Q: The target is 3-hydroxyisobutyrate dehydrogenase from Coriobacteriia, possibly just one domain of it.

Target sequence: MDKELFDYTAQKVDELLAASSSSEGTLKAAQTWKDAVAGGIDDEALDAQTKLLLDALDEHHTTIDEVIAFASGPARELFGEEAAGQLLVHQQERKAEGARYCDCAACTAAQELLARHGRPVL

Starting binder: NRILRRFRRYLRRTIRRILRRYGLEHLEEEFDRLIDKVVEAGERSKELMEEADREFFRFGWDNMGDYVSSSDPEAARDFKYIRLFVYHYQ

Modelled complex:
Amino acid sequence: MDKELFDYTAQKVDELLAASSSSEGTLKAAQTWKDAVAGGIDDEALDAQTKLLLDALDEHHTTIDEVIAFASGPARELFGEEAAGQLLVHQQERKAEGARYCDCAACTAAQELLARHGRPVL
Amino acid sequence: NRILRRFRRYLRRTIRRILRRYGLEHLEEEFDRLIDKVVEAGERSKELMEEADREFFRFGWDNMGDYVSSSDPEAARDFKYIRLFVYHYQ
């Protein structure tokens, strides 16, 4: 992994760890990568750990369907019917325009990292 | 604030159900303190609420992440909903 890609990956890992919206799976994967790098690893081990991180990000960030389920479920009780309905319509519009994930800081950082490594993010 | 009172009630109900399921009731007092911290922070600003939520979430991860992350999709979804509430709270 070249230095620019490594520095970008490390920055996004720190963004994932700092984001209040990171899921449990995302935090586990990001922390594991950071601990491995801090403990000192060679290029082959770095590539293997990076693959594990990217695989985990594919599995663990919040999908647009999960946001829609929140908006049509508990958001109604918590925010009230009008505010939850507005959230629901907005997320349905995002999905119709091709969004696959939550637009929070954690999901955005995950998408950016996947894209920088050439992974599909659709 | 009615929204934050509803959220506190939602959090306490959700967390206590999960704690009881896994025999972790000894953590209830600390979770209650962290929940109150999130709600009190939210009355001041979204940024403070997000900081308090991160502390709450880290405590949950440190103490029950193994139970929730891979073997309890309902609890994992509940934690996602807590994060989504905080993200969309205004």

A: All structures and binding effects here are computed predictions, not experimental findings.

Q: The first design changes binder Glu28 to Arg, Asp32 to Asn and Asp53 to Tyr. The first two have no stable target contact, and Asp53 grazes target Ser20. Which direction does the affinity move?

A: Upward, in the prediction, so this becomes the running best. Tyr53 still only grazes Ser20, and the other two stay off the target. Binder Tyr87 gains target Cys102, while binder Arg83 loses its backbone hydrogen bonds to target Ser20 and Ser22. These contacts don't clearly explain the gain.

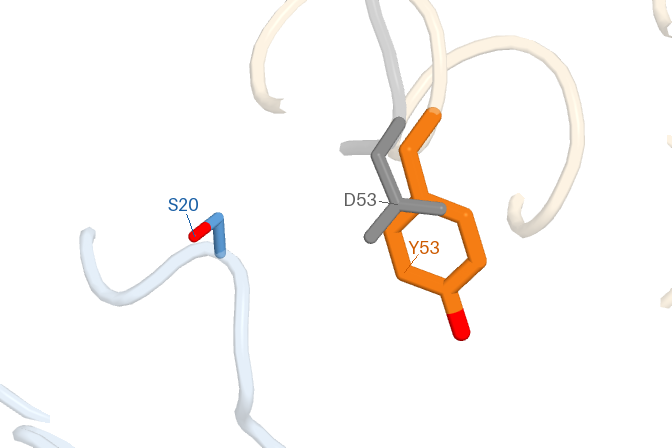
Binder Asp53 to Tyr beside target Ser20, with the old side chain gray, the new one orange and the target blue. These views use one predicted model apiece and draw its polar contacts as dashes; the text goes by what most predictions agree on, which may be fewer bonds.

Q: Binder Tyr89, in a loop, rests against target Phe79. Is Tyr89 to Gly expected to enhance or reduce affinity?

A: It is expected to reduce it greatly, so Tyr89 stays. Glycine hardly reaches Phe79, and the binder's first helix loses contacts with target Pro74, Glu77 and Leu78. Its flexibility may unsettle the neighboring helices.

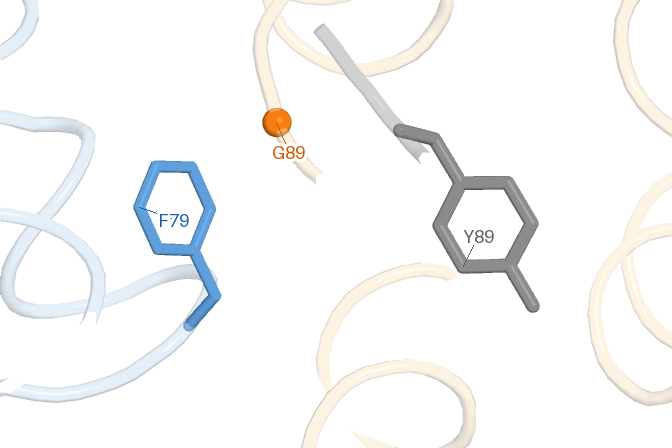
Binder Tyr89 to Gly, with target Phe79.

Q: Binder Phe7 touches target Leu78, and binder Tyr81 touches target Phe70 and Pro74. Binder Tyr87 lies along target Cys102, Asp103 and Cys104, hydrogen bonding to Asp103. Would binding be better or worse after Phe7 to Ala, Tyr81 to His and Tyr87 to Leu?

A: Worse, the model suggests, and none is kept. His81 retains both contacts, but Ala7 scarcely meets Leu78 and Leu87 holds only Cys104. Lost packing and hydrogen bonds could both contribute.

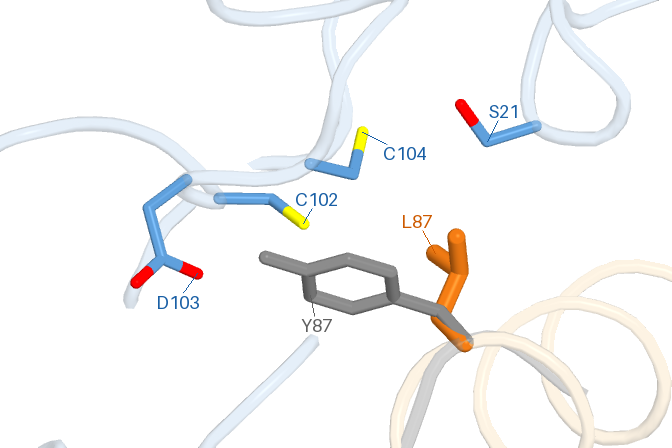
Binder Tyr87 to Leu, with target Ser21, Cys102, Asp103 and Cys104.

Q: Binder Tyr10 covers target Pro74 and Leu78, binder Arg83 meets target Ser21 and Ser23 and forms a salt bridge with Glu24, and Tyr87 bonds to target Asp103. Up, down or flat: how do Tyr10 to Ile, Arg83 to Ser and Tyr87 to Gln affect predicted binding?

A: Down, sharply, and the running best stands. Ile10 touches target Glu77 and Leu78, Ser83 loses the salt bridge, and Gln87 keeps only target Cys104. Binder Arg13 also loses its bridge to Glu77, so the damage is probably spread across several sites.

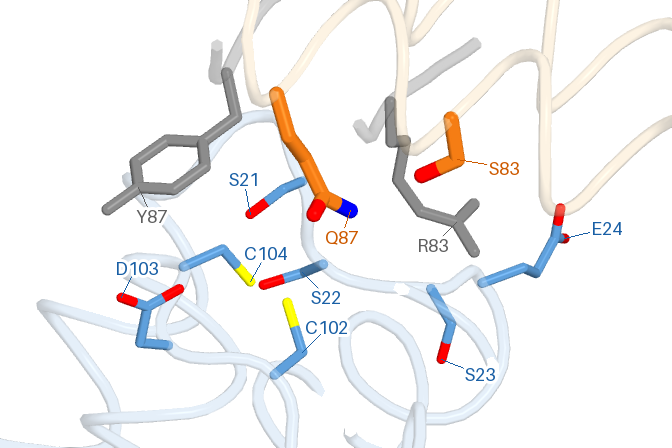
Binder Tyr87 to Gln and Arg83 to Ser, with target Ser21 through Glu24 and Cys102 through Cys104.

Q: Binder Lys80 forms a salt bridge with target Glu66, as Arg83 does with target Glu24. Hypothetically, would Lys80 to Tyr and Arg83 to Asn make binding worse or better?

A: Far worse, as modelled, so both are dropped. Tyr80 leans on target Thr62 and Asn83 bonds to the backbone of target Ser22. These neutral side chains probably cannot make up for positive charges facing an acidic surface.

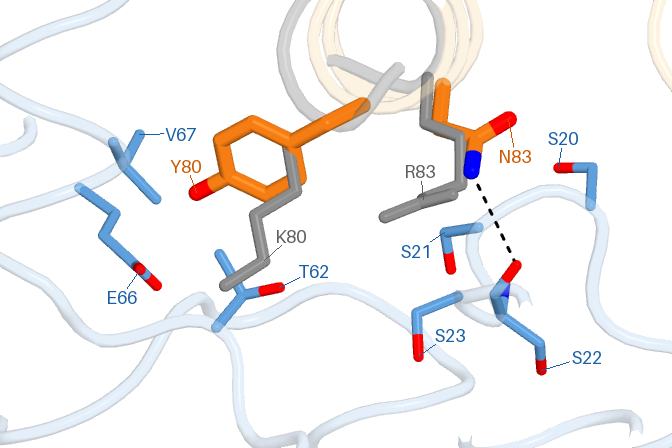
Binder Lys80 to Tyr and Arg83 to Asn, with target Ser20 through Ser23, Thr62, Glu66 and Val67.

Q: Next come binder Arg6 to Lys, Asp66 to Arg and Lys80 to Asn. Arg6 touches target Leu78, Asp66 has no lasting partner, and Lys80 pairs with target Glu66. Which way does predicted affinity move?

A: Downward, leaving the running best unchanged. Lys6 hydrogen bonds to the backbone of target Glu77, Asn80 bonds to target Thr62, and Arg66 finds no partner. The missing salt bridge is again a suspect, though it isn't tested alone.

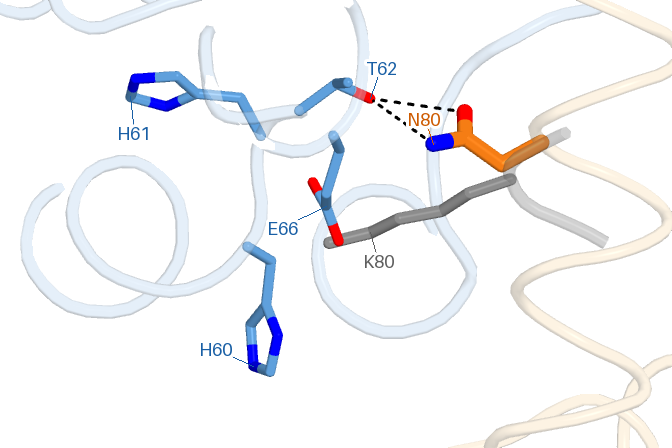
Binder Lys80 to Asn, with target His60, His61, Thr62 and Glu66.

Q: Binder Arg54 brushes target Ala18 and Ser20, Trp61 lies against target Glu24, and Lys80 has its salt bridge. Are Arg54 to Trp, Trp61 to Lys and Lys80 to Leu expected to enhance or reduce affinity?

A: They are expected to reduce it, and none carries forward. Trp54 settles against target Ser20 and Leu27, Lys61 still meets Glu24, and Leu80 touches target Thr62 and Glu66. The added packing seemingly cannot offset losing the charge pair, the ring at 61, or both.

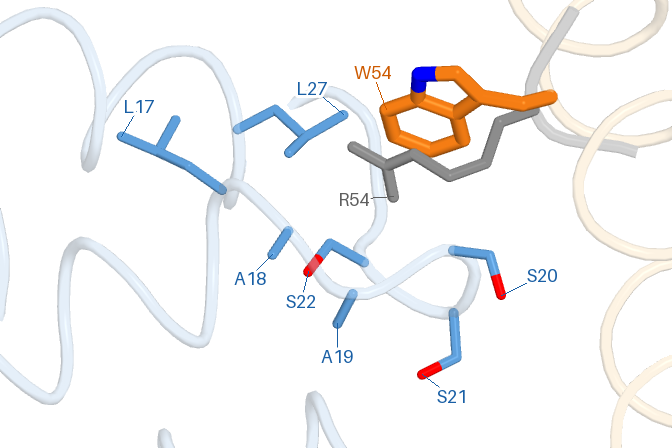
Binder Arg54 to Trp, with target Leu17 through Ser22 and Leu27.

Q: Binder Tyr81 sits on target Phe70 and Pro74, Arg83 pairs with target Glu24, and His88 contacts target Phe79 and Leu87. Would binding be better or worse after Tyr81 to Glu, Arg83 to Lys and His88 to Tyr?

A: Worse, by prediction, so the design is set aside. Glu81 keeps both contacts, Lys83 trades its salt bridge for a hydrogen bond to target Thr62, and Tyr88 adds bonds to target Gln91 and Asp103. However, the binder's first helix loses contacts, and a charge beside nonpolar Phe70 may be costly.

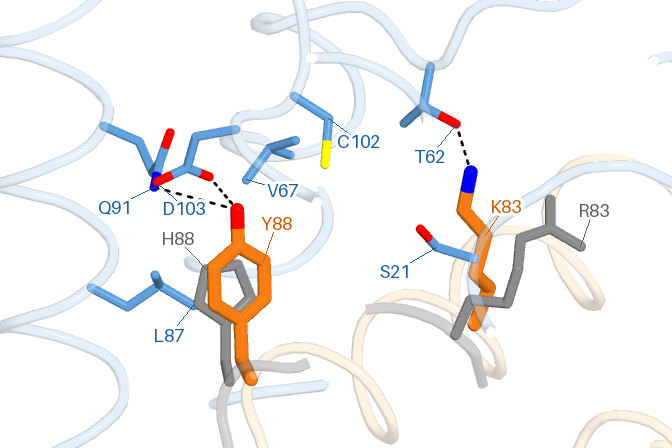
Binder His88 to Tyr and Arg83 to Lys, with target residues including Ser21, Thr62, Gln91 and Asp103.

Q: Binder Ile3 touches target Phe79, Arg6 touches target Leu78, and Leu84 nestles among target Thr62, Val67 and Phe70. Up, down or flat for Ile3 to Leu, Arg6 to His and Leu84 to Arg?

A: Far down in predicted binding, and nothing is kept. The model gives no reliable placement for this binder, so new contacts can't be read. Forcing arginine into a largely nonpolar site is a plausible cause, but the other replacements may contribute.

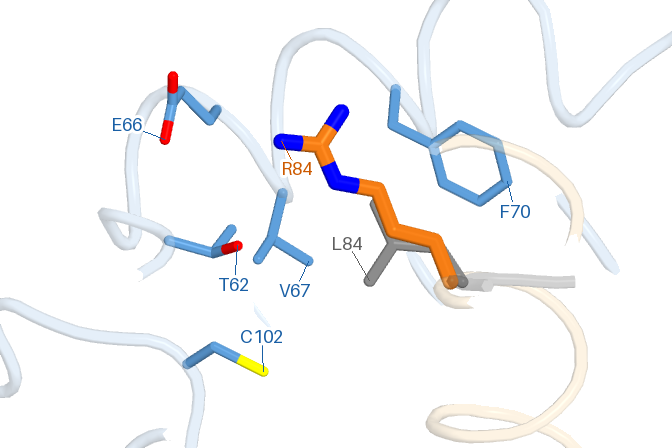
Binder Leu84 to Arg, with target Thr62, Glu66, Val67, Phe70 and Cys102.

Q: Binder Val68 lies in a loop with no consistent target contact. Hypothetically, would Val68 to Ser make binding worse or better?

A: Better, the model predicts, and Ser68 joins the running best. It hydrogen bonds to target His60, although binder Tyr87 loses its bond to the backbone of target Asp103. A polar side chain probably suits this polar edge of the target better than valine does.

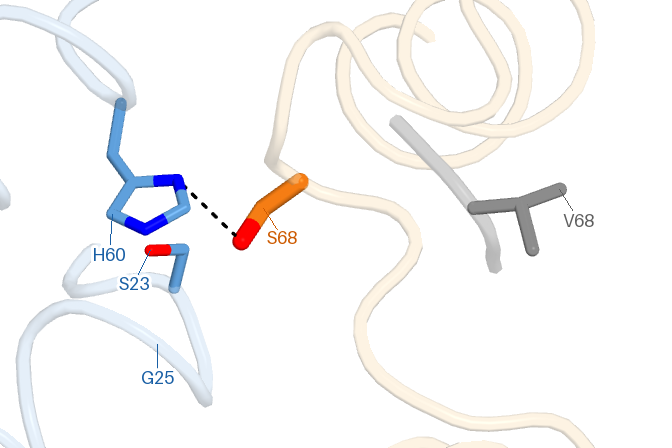
Binder Val68 to Ser, with the old binder laid onto the new pose beside target Ser23, Gly25 and His60.

Q: In the binder's third helix, Phe57 only skims target Glu24, and Gly60 has no regular contact. Which direction does affinity move with Phe57 to Glu and Gly60 to Ala?

A: Upward, as computed, and both enter the running best. Glu57 fits against target Ser23 and Glu24 and hydrogen bonds to the latter's backbone, while binder Tyr89 slips away from target Phe79. Ala60 stays off the target but may stabilize the helix, so neither replacement gets sole credit.

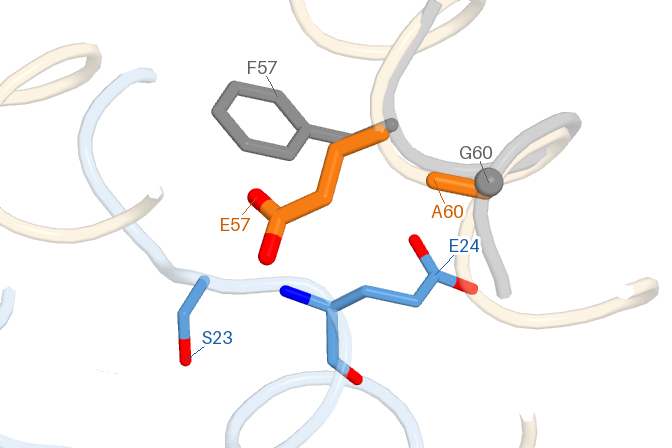
Binder Phe57 to Glu and Gly60 to Ala, with target Ser23 and Glu24.

Q: Binder Arg6 still rests on target Leu78. Is Arg6 to Tyr expected to enhance or reduce affinity?

A: It is expected to do neither, so Arg6 remains. Tyrosine covers the same leucine, which suggests that this contact doesn't depend on a positive charge.

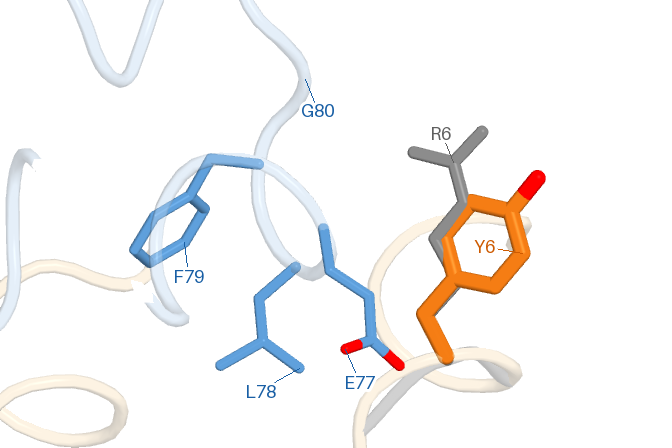
Binder Arg6 to Tyr, with target Glu77 through Gly80.

Q: In the running best, binder Ser68 now touches and hydrogen bonds to target Glu59. Would binding be better or worse after Ser68 to Asn?

A: Neither; it is predicted to be similar, and serine stays. Asn68 touches Glu59 without the bond, while binder Asp66 gains one to target His60. Either small polar residue seems to serve.

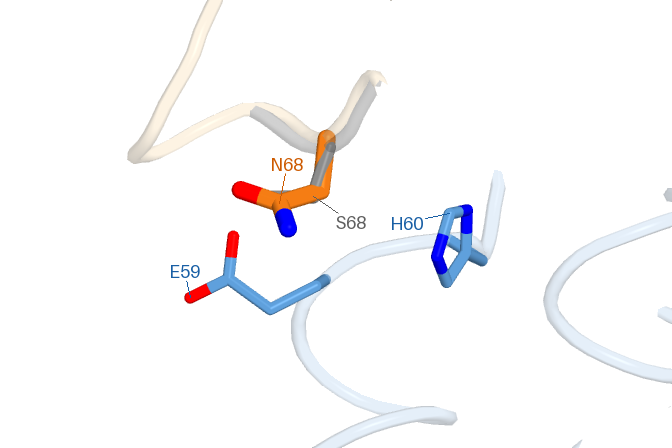
Binder Ser68 to Asn, with target Glu59 and His60.

Q: Binder Ser70 hydrogen bonds to target Glu59 through both backbone and side chain. Up, down or flat: how does Ser70 to Asp affect binding?

A: Flat, in the prediction, and the replacement isn't adopted. Asp70 lets go of the target, but binder Ser69 gains a bond to Glu59, which may compensate.

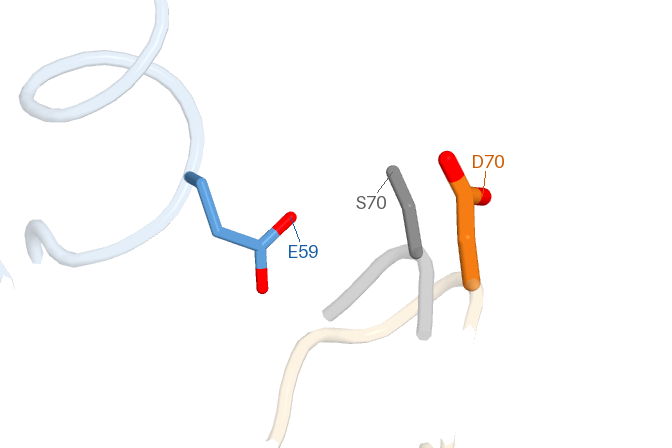
Binder Ser70 to Asp, with target Glu59.

Q: Binder Tyr10 covers target Pro74 and Leu78, Asp66 grazes target His60, and Tyr81 spans target Ala69, Phe70 and Pro74. Hypothetically, would Tyr10 to Phe, Asp66 to Asn and Tyr81 to Ser make binding worse or better?

A: Neither, as modelled, so the running best holds. Phe10 keeps both contacts, Asn66 hydrogen bonds to His60, and Ser81 retains only Phe70. Perhaps the ring at 81 is dispensable, or perhaps the other replacements mask its loss.

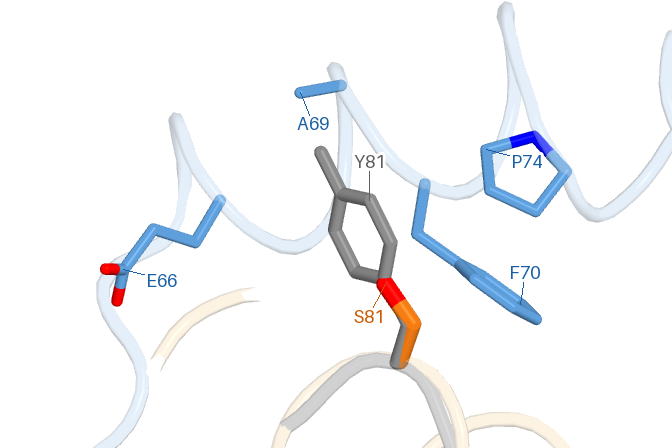
Binder Tyr81 to Ser, with target Glu66, Ala69, Phe70 and Pro74.

Q: Binder Trp61 contacts target Glu24, Gly25, Lys28 and His60. Binder Phe85 sits against target Phe70, Leu78 and Phe79, and Tyr89 just brushes that last ring. Which way does affinity move with Trp61 to His, Phe85 to Lys and Tyr89 to Phe?

A: Steeply downward, the model predicts, and all are discarded. His61 hydrogen bonds to Lys28 but loses Gly25 and His60, Lys85 loses Phe70, and Phe89 remains marginal. A charge in the hydrophobic patch and a smaller ring at 61 are both likely costs.

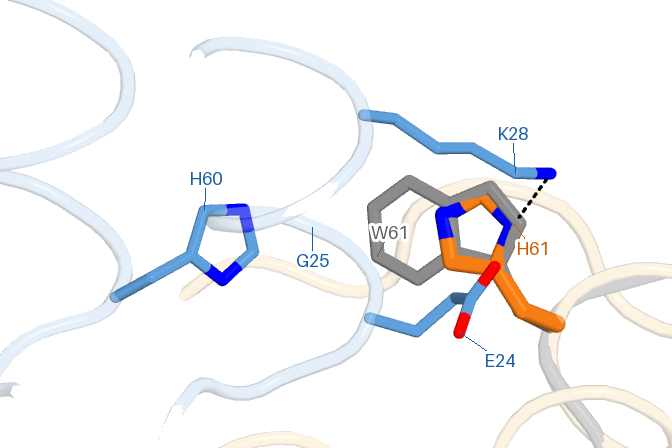
Binder Trp61 to His, with target Glu24, Gly25, Lys28 and His60.

Q: Binder Arg13 pairs with target Glu77, Arg54 touches target Leu27 and bonds to the backbone of target Ala19, and Asp66 skims target His60. Are Arg13 to Val, Arg54 to Phe and Asp66 to Val expected to enhance or reduce affinity?

A: They are expected to reduce it, so none is retained. Neither valine holds the target, Phe54 meets target Ser20 and Leu27 without a hydrogen bond, and binder Glu50 loses Ser20. These sites probably benefit from polar interactions that hydrophobic side chains can't supply.

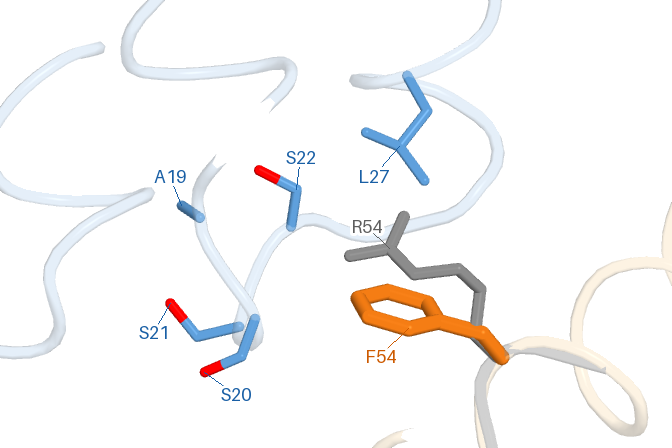
Binder Arg54 to Phe, with target Ala19 through Ser22 and Leu27.

Q: Binder Arg2, His26 and Phe56 make no sustained target contact. Would binding be better or worse after Arg2 to Ile, His26 to Arg and Phe56 to Leu?

A: Neither; predicted binding is similar, and the running best is unchanged. The new residues also stay off the target, which probably explains the tolerance.

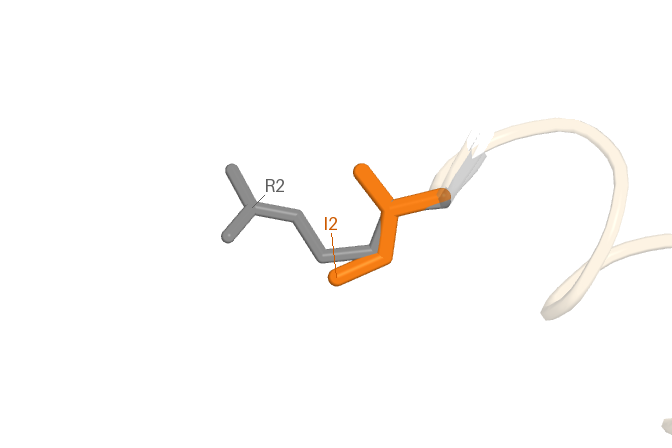
Binder Arg2 to Ile, with no target residue near enough to draw.

Q: Which design is best overall?

A: The one combining binder Glu28 to Arg, Asp32 to Asn, Asp53 to Tyr, Phe57 to Glu, Gly60 to Ala and Val68 to Ser. It is predicted to bind far better than the start, with a confidently modelled interface.

Its sequence: NRILRRFRRYLRRTIRRILRRYGLEHLREEFNRLIDKVVEAGERSKELMEEAYREFERFAWDNMGDYSSSSDPEAARDFKYIRLFVYHYQ

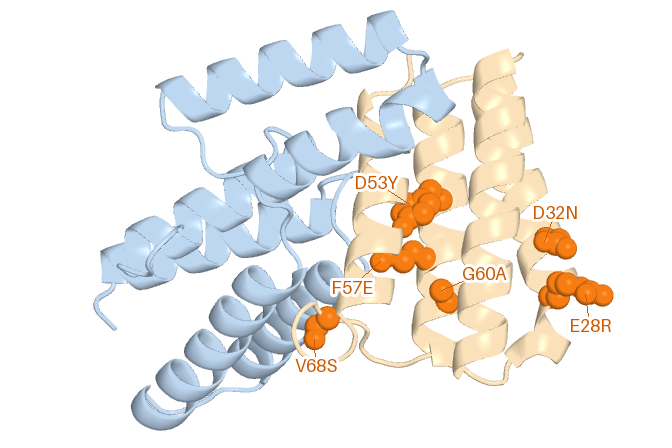
The whole final complex, with the target pale blue, the binder pale orange and side chains that differ from the start as orange spheres.

Q: What does this target want from a binder?

A: The predictions favor nonpolar cover for target Val67, Phe70, Pro74, Leu78 and Phe79, supplied by binder Leu84, Phe85, Ile3, Phe7 and an aromatic ring at 10. Around that patch, they favor positive charges, with binder Lys80 facing target Glu66 and binder Arg13 facing target Glu77. They also favor keeping binder Tyr87 at target Asp103, the broad ring of binder Trp61, and arginines at 54 and 83. Most of this evidence comes from grouped replacements, so individual contributions are uncertain.

A small polar residue at binder position 68, near target Glu59 and His60, improves predicted binding, as does the binder pair Glu57 and Ala60. Binder positions 6 and 70 allow some variation. The predictions argue against positive charges at 84 or 85, glycine at 89, and trading the surrounding salt bridges and hydrogen bonds for hydrophobic bulk.